Target endolysin: MQPSRACFDLVAKFEGFRAHAYLCPAGVWTVGYGFTKGVKKGDAITKDQADARLAHELDDFADGVKKLVKVPLKQCQLDAIVSFAFNVGVGALRESTLLKLLNAGNYAGAADQFTRWNKAGGKVLPGLVTRRAAEKEMFLSC

Starting minibinder (80 residues): DDDDADDILSLHAKKDPAAFKRLFQRLALKAVEEVKGVNPEKQKRLVSLFKQGMAAKTPEEKKRVTKEFFSLYVEMEALQ

Backbone model:
């Protein structure tokens, strides 16, 4: 089982698409869905190219997620967890109470853990609150 | 350790410097763009903290800089 179109659409919505490389204030060239590796001034990416790259990255994240999850997952549950891991990192999922509850067969408890992951640097970020709520809703949608 | 488990950056600051740098860069880039134009003086400080976080070497520096960066970001977003 690999991430579905629903996973792709959720991640793409929150990451946002840029066709032309731009230089962030810290001096990092960026394009597509936040791609930085190998990006230089003047680079461009088509929507189709960016979509293909994001889909490939999500498949890679799903491989990492499946190694950690020891219980059955429905499609919507895999999709939500892959979106989560894409944002917070597979390593954070590995150490999470979310994963511990999930692997204990407590799917409802795992769903409740998404909304805890709304902070960076000790501050609640509104964008993370919205993203976690959407991922929780997806986890519960099937 | 459990206090930091649900903070997107705190775990990586201690255990995975490369993951910290990647995730901090992604979050900080978005934050700087979202509050661009709010206050030029605060924007300069936010960019300075972004650069400091990218250069941070120790878990303590990473935690301090990310706390300062996101505190300023949240302040600036509230002004919009």
């Amino acid at each position: 089982m690999q991430p579905s179109r629903a996973c792709f659409d959720l991640v793409a919505k929150f990451e946002g698409f840029r066709a032309h490389a731009y230089l962030c204030p810290a001096g990092v060239w960026t394009v597509g869905y936040g791609f930085t590796k190998g990006v230089k001034k003047g680079d461009a990416i088509t929507k189709d190219q960016a979509d293909a790259r994001l889909a490939h990255e999500l498949d890679d994240f799903a491989d990492g997620v499946k190694k950690l999850v020891k219980v059955p997952l429905k499609q919507c549950q895999l999709d939500a967890i892959v979106s989560f891991a894409f944002n917070v990192g597979v390593g954070a999922l590995r150490e999470s109470t979310l994963l511990k509850l999930l692997n204990a067969g407590n799917y409802a408890g795992a769903a409740d853990q998404f909304t805890r992951w709304n902070k960076a640097g000790g501050k609640v970020l509104p964008g993370l609150v919205t993203r976690r709520a959407a991922e929780k809703e997806m986890f519960l949608s099937c | 350790d459990d206090d930091d488990a649900d903070d997107i950056l705190s775990l990586h600051a201690k255990k995975d410097p490369a993951a910290f740098k990647r995730l901090f860069q992604r979050l900080a880039l978005k934050a700087v763009e979202e509050v661009k134009g709010v206050n030029p003086e605060k924007q300069k400080r936010l960019v300075s903290l972004f650069k400091q976080g990218m250069a941070a070497k120790t878990p303590e520096e990473k935690k301090r800089v990310t706390k300062e960066f996101f505190s300023l970001y949240v302040e600036m977003e509230a002004l919009q």

The binding site spans a strand-and-loop segment of the target from Y22 to T30, the nearby acidic E15, a mostly helical patch from F86 to E95, and a loop from W117 to L125. The binder meets these with its N-terminal loop and three helices. All structures and changes in binding described here are computed, not measured. Each variant is made from the baseline, the best design so far, and compared with it.

K15D reverses the charge of a binder loop residue that forms a salt bridge with target E95. The substitution is predicted to be neutral and is not kept. D15 has no stable partner, which suggests that the bridge contributes little.

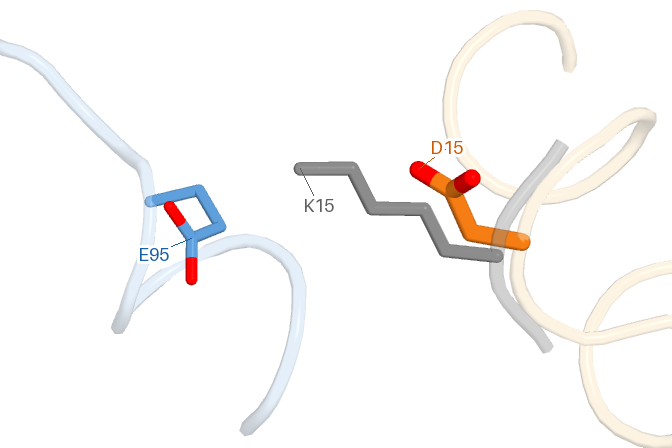
K15D beside target E95, with the old side chain in gray, the new one in orange and target residues in blue. Here and below, any dashes link polar atoms that lie close in one sampled model; the text goes by what most predictions agree on, which may be fewer bonds.

H12T replaces a loop histidine that hydrogen-bonds to the backbone of target V88 and rests against G91 and A92. The modelled interaction is about as strong as before, so the baseline stands. Threonine only grazes target V88, implying that the histidine's contacts are dispensable here.

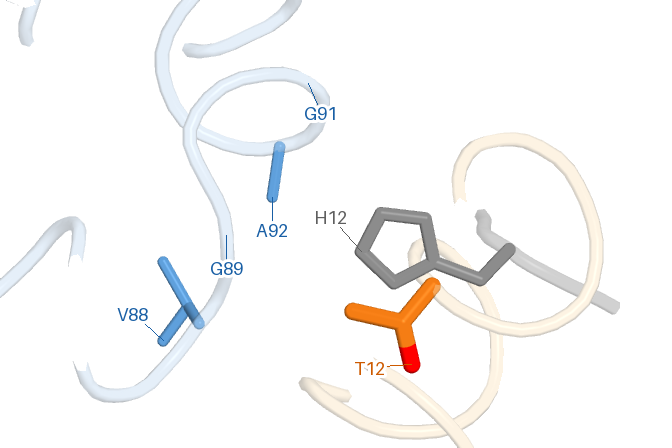
H12T with target V88, G89, G91 and A92.

D2E+E33D alters a loop residue that brushes target R116 and a helix 1 residue that pairs with target R18 and lies against Y22. The variant comes out level in the prediction and is set aside. Neither new residue holds a steady contact, so this salt bridge also appears expendable.

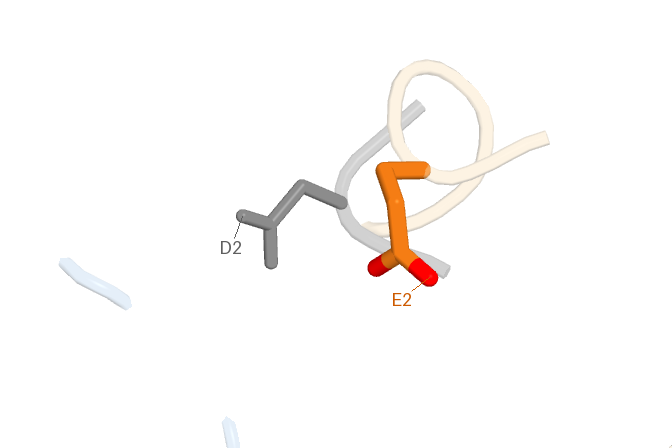
D2E, with no target residue near enough to be drawn.

R26L removes the helix 1 arginine that forms a salt bridge with target E15. The modelled interaction gets weaker, and arginine stays. Leucine makes only a glancing contact with target G34, and contacts around target Y22 to V28 rearrange. Leaving E15 without a positive partner is a plausible cause.

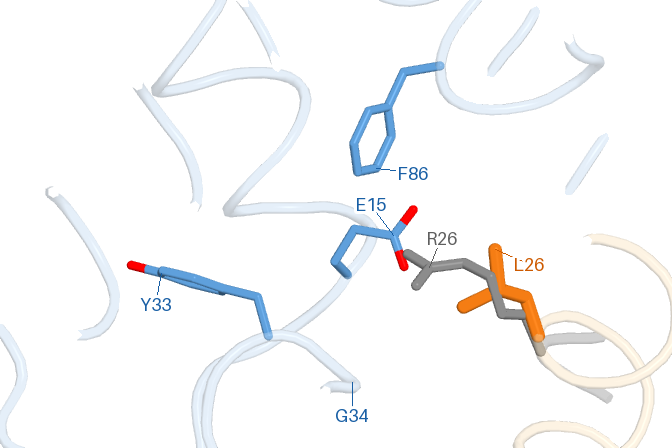
R26L with target E15, Y33, G34 and F86.

F70I changes a helix 3 residue seated against target A120, K123 and L125. The calculation shows no clear preference, leaving F70 in place. Isoleucine keeps those partners and adds target G121, although binder Y73 loses target L125. An aliphatic side chain can apparently cover this loop as well as a ring does.

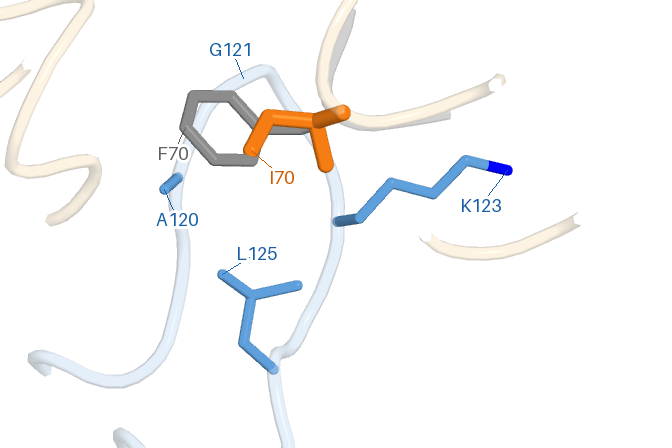
F70I with target A120, G121, K123 and L125.

Q25V replaces a helix 1 glutamine lying against target V28. It is predicted to be neutral and is not retained. Valine only skims target V28 and T36, while binder M54 now reaches V28, perhaps making up the difference.

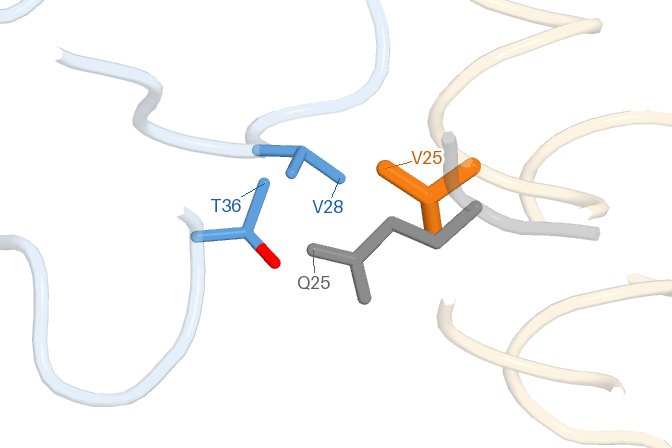
Q25V with target V28 and T36.

F50L shrinks a helix 2 side chain that contacts target C24 and A26. The variant matches the baseline in silico and does not replace it. Leucine retains A26, and binder V32 picks up target C24, suggesting that neighboring nonpolar residues can share this surface.

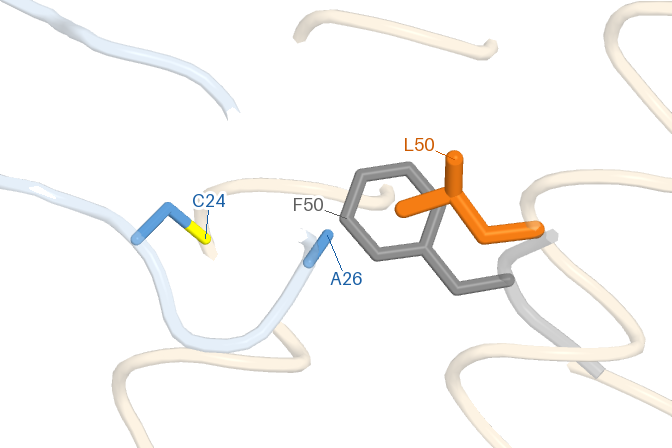
F50L with target C24 and A26.

L11P replaces a loop leucine that touches target A92 and E95. It comes out ahead in the prediction and becomes the baseline. Proline keeps A92 and gains target W117, while the bridge from binder K15 to target E95 disappears. Proline rings sit well against aromatic side chains and restrict the backbone, and either property could help seat the loop.

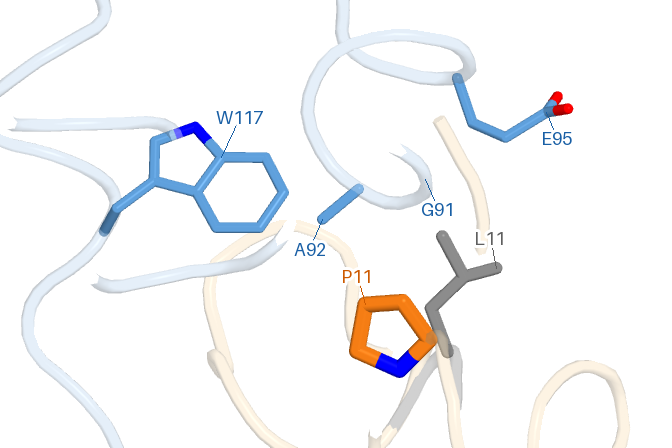
L11P with target G91, A92, E95 and W117.

V47W enlarges a helix 2 residue that rests on target P25 and A26. The calculation disfavors it, and valine remains. Tryptophan contacts target C24 and P25 instead, and binder P11 loses target W117. The bulky ring may shift the binder enough to disturb another part of the interface.

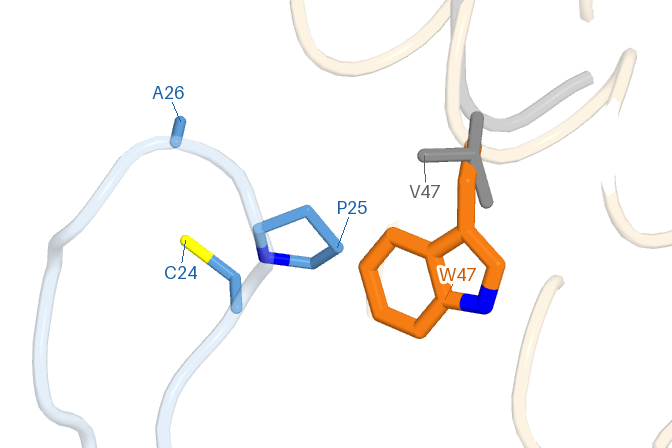
V47W with target C24, P25 and A26.

R26E reverses the charge of the helix 1 arginine paired with target E15. The substitution is predicted to be neutral, and R26 is retained. The new glutamate lies near the like charge of E15, but binder K30 takes over the salt bridge. No such replacement appears with R26L, which may explain the difference, although that variant has a different baseline.

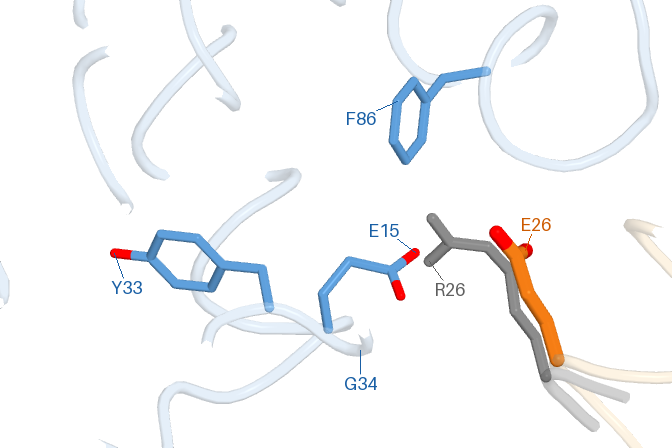
R26E with target E15, Y33, G34 and F86.

D6G removes a loop side chain that lies against target R116. The modelled interaction gets stronger, and D6G joins L11P in the baseline. G6 forms backbone-to-backbone hydrogen bonds with target N118 and K119. Losing the aspartate seems to let the two main chains pair more closely.

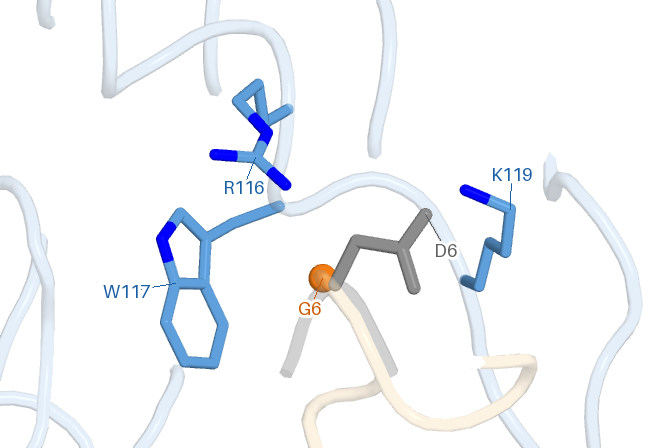
D6G with target R116, W117 and K119.

A5V+S71K changes two marginal positions, one in the loop near target R116 and K119 and one in helix 3 near target K123. The pair ties with the baseline in silico and is dropped. V5 remains peripheral, while K71 settles against target K123, where like charges may offset the added contact.

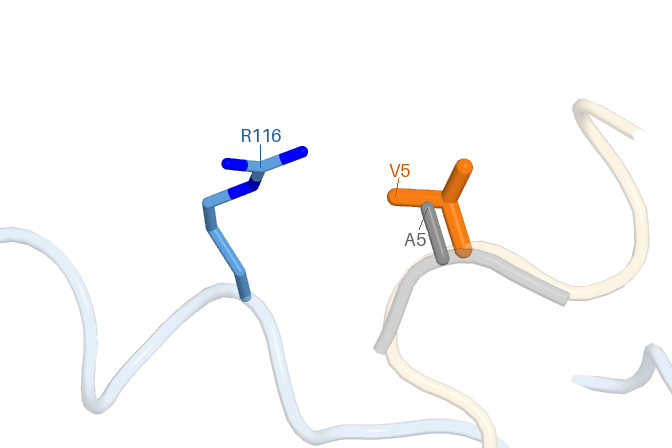
A5V with target R116.

L23I+K67R alters a helix 1 leucine in contact with target V88 and a helix 3 lysine that just reaches target G121. The variant outperforms the baseline in silico, and both substitutions are carried forward. Each new residue keeps the same contact, but binder L27 gains target L125, and binder K30 now lies against target E15 and hydrogen-bonds to its backbone. A subtle reseating of helix 1 is possible, though neither substitution can be credited alone.

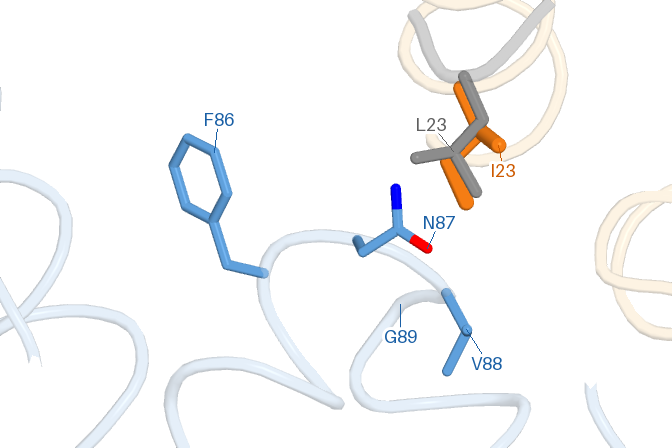
L23I with target F86, N87, V88 and G89.

I8F+I23M replaces two isoleucines that touch target V88. I8, in the loop, also contacts target W117 and L128 and pairs its backbone with target K119. The modelled interaction gets much weaker, and both isoleucines stay. F8 keeps the nonpolar partners but loses the backbone bond, M23 only skims target F86 to G89, and binder P11 and H12 lose target W117 and A92, respectively. This patch probably needs a particular shape as well as hydrophobicity, but the two effects cannot be separated.

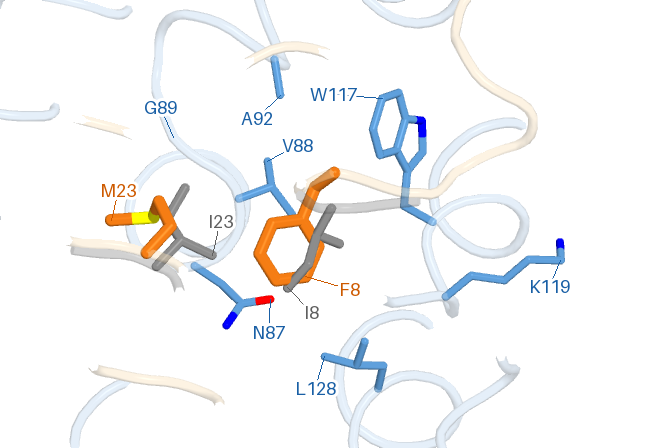
I8F+I23M with target N87, V88, G89, A92, W117, K119 and L128.

L29K puts a charge at a helix 1 position that contacts target C24 and V28. The prediction is essentially unchanged, as is the baseline. Lysine keeps both partners and adds target T30, its long hydrocarbon stem presumably standing in for leucine.

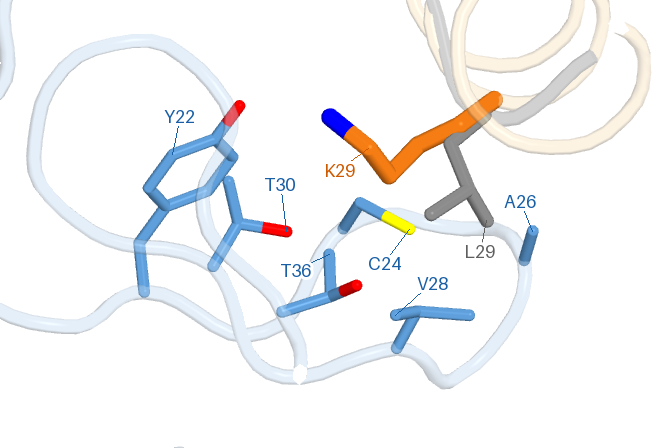
L29K with target Y22, C24, A26, V28, T30 and T36.

T66V swaps a hydroxyl for a methyl group on a helix 3 residue that grazes target G121. The calculation is indifferent, so threonine stays. Valine brushes target A120 and G121, probably too lightly for its polarity to matter.

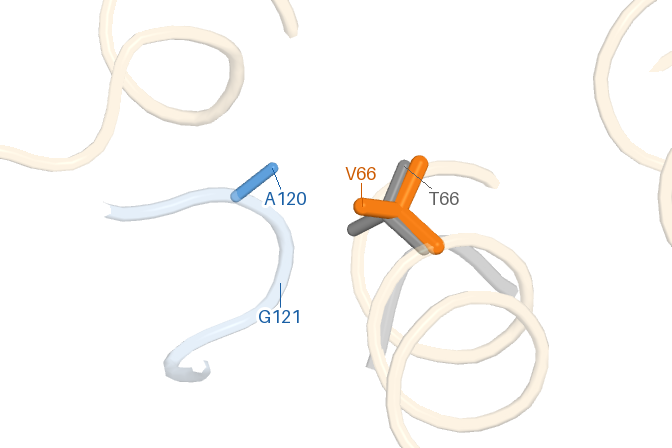
T66V with target A120 and G121.

D2L replaces a loop aspartate that, in this baseline, touches target S96. It is predicted to be neutral and is not adopted. Leucine finds no lasting contact, consistent with a chain end that contributes little.

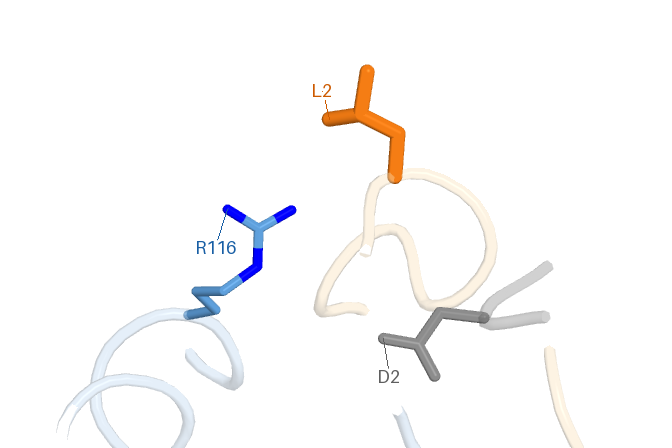
D2L near target R116, with the old binder superimposed on the new pose.

G6Y adds a large side chain where the binder's loop backbone pairs with target N118 and K119. The variant comes out even in the prediction, and glycine is kept. Tyrosine preserves the K119 bond, loses the N118 bond, contacts target R116 and W117, and hydrogen-bonds to target Q113. The earlier gain at this position may therefore reflect backbone pairing or removal of aspartate more than a need for glycine.

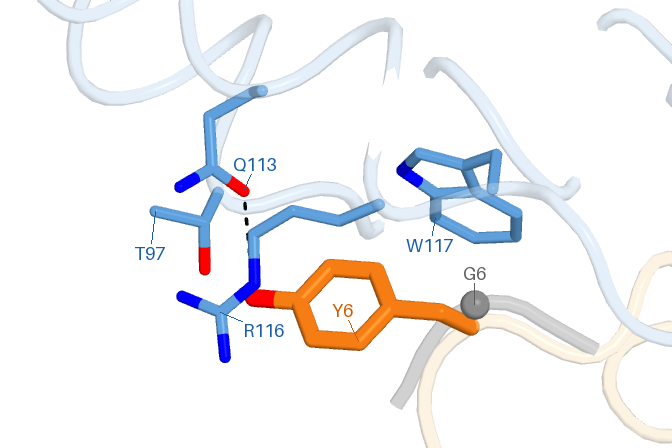
G6Y with target T97, Q113, R116 and W117.

The best design overall is D6G+L11P+L23I+K67R. It comes out far ahead of the starting design in the prediction, and its interface is modelled with confidence.

Final sequence: DDDDAGDILSPHAKKDPAAFKRIFQRLALKAVEEVKGVNPEKQKRLVSLFKQGMAAKTPEEKKRVTREFFSLYVEMEALQ

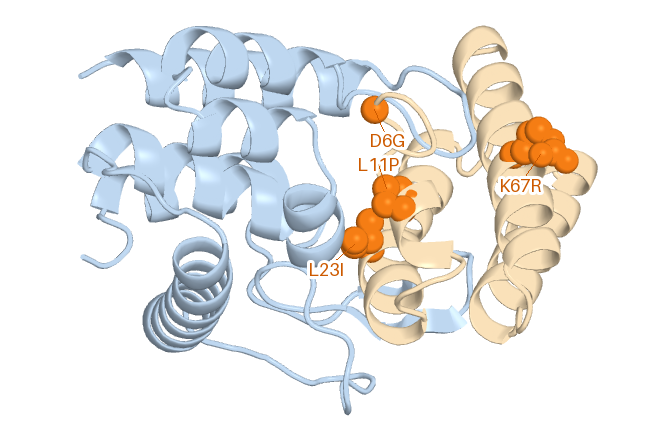
The final complex, with the target in pale blue, the binder in pale orange and side chains that differ from the start as orange spheres.

The predictions favor a binder whose N-terminal loop pairs its backbone with target N118 and K119, through positions 6 and 8. Glycine or tyrosine suits position 6 better than aspartate. Beside this pairing, compact nonpolar residues cover the target's hydrophobic patch: binder I8 meets target V88, W117 and L128, binder P11 meets target A92 and W117, and binder I23 meets target V88. The support for I23 comes only from paired substitutions, and it is favored together with binder R67.

Along the helices, the calculation appears to favor a positive partner for target E15, supplied by binder R26 or K30. Binder positions 29, 47 and 50 present hydrocarbon surface to target C24 to V28, and position 70 does the same for target A120, K123 and L125. Lysine at 29, leucine at 50 and isoleucine at 70 are each tolerated. The salt bridges to target E95 and R18 seem optional, and the changes tried at binder positions 2, 5, 66 and 71 make little predicted difference. The predictions argue against tryptophan at 47, against leucine at 26 with no replacement partner for E15, and most strongly against exchanging I8 and I23 together for phenylalanine and methionine.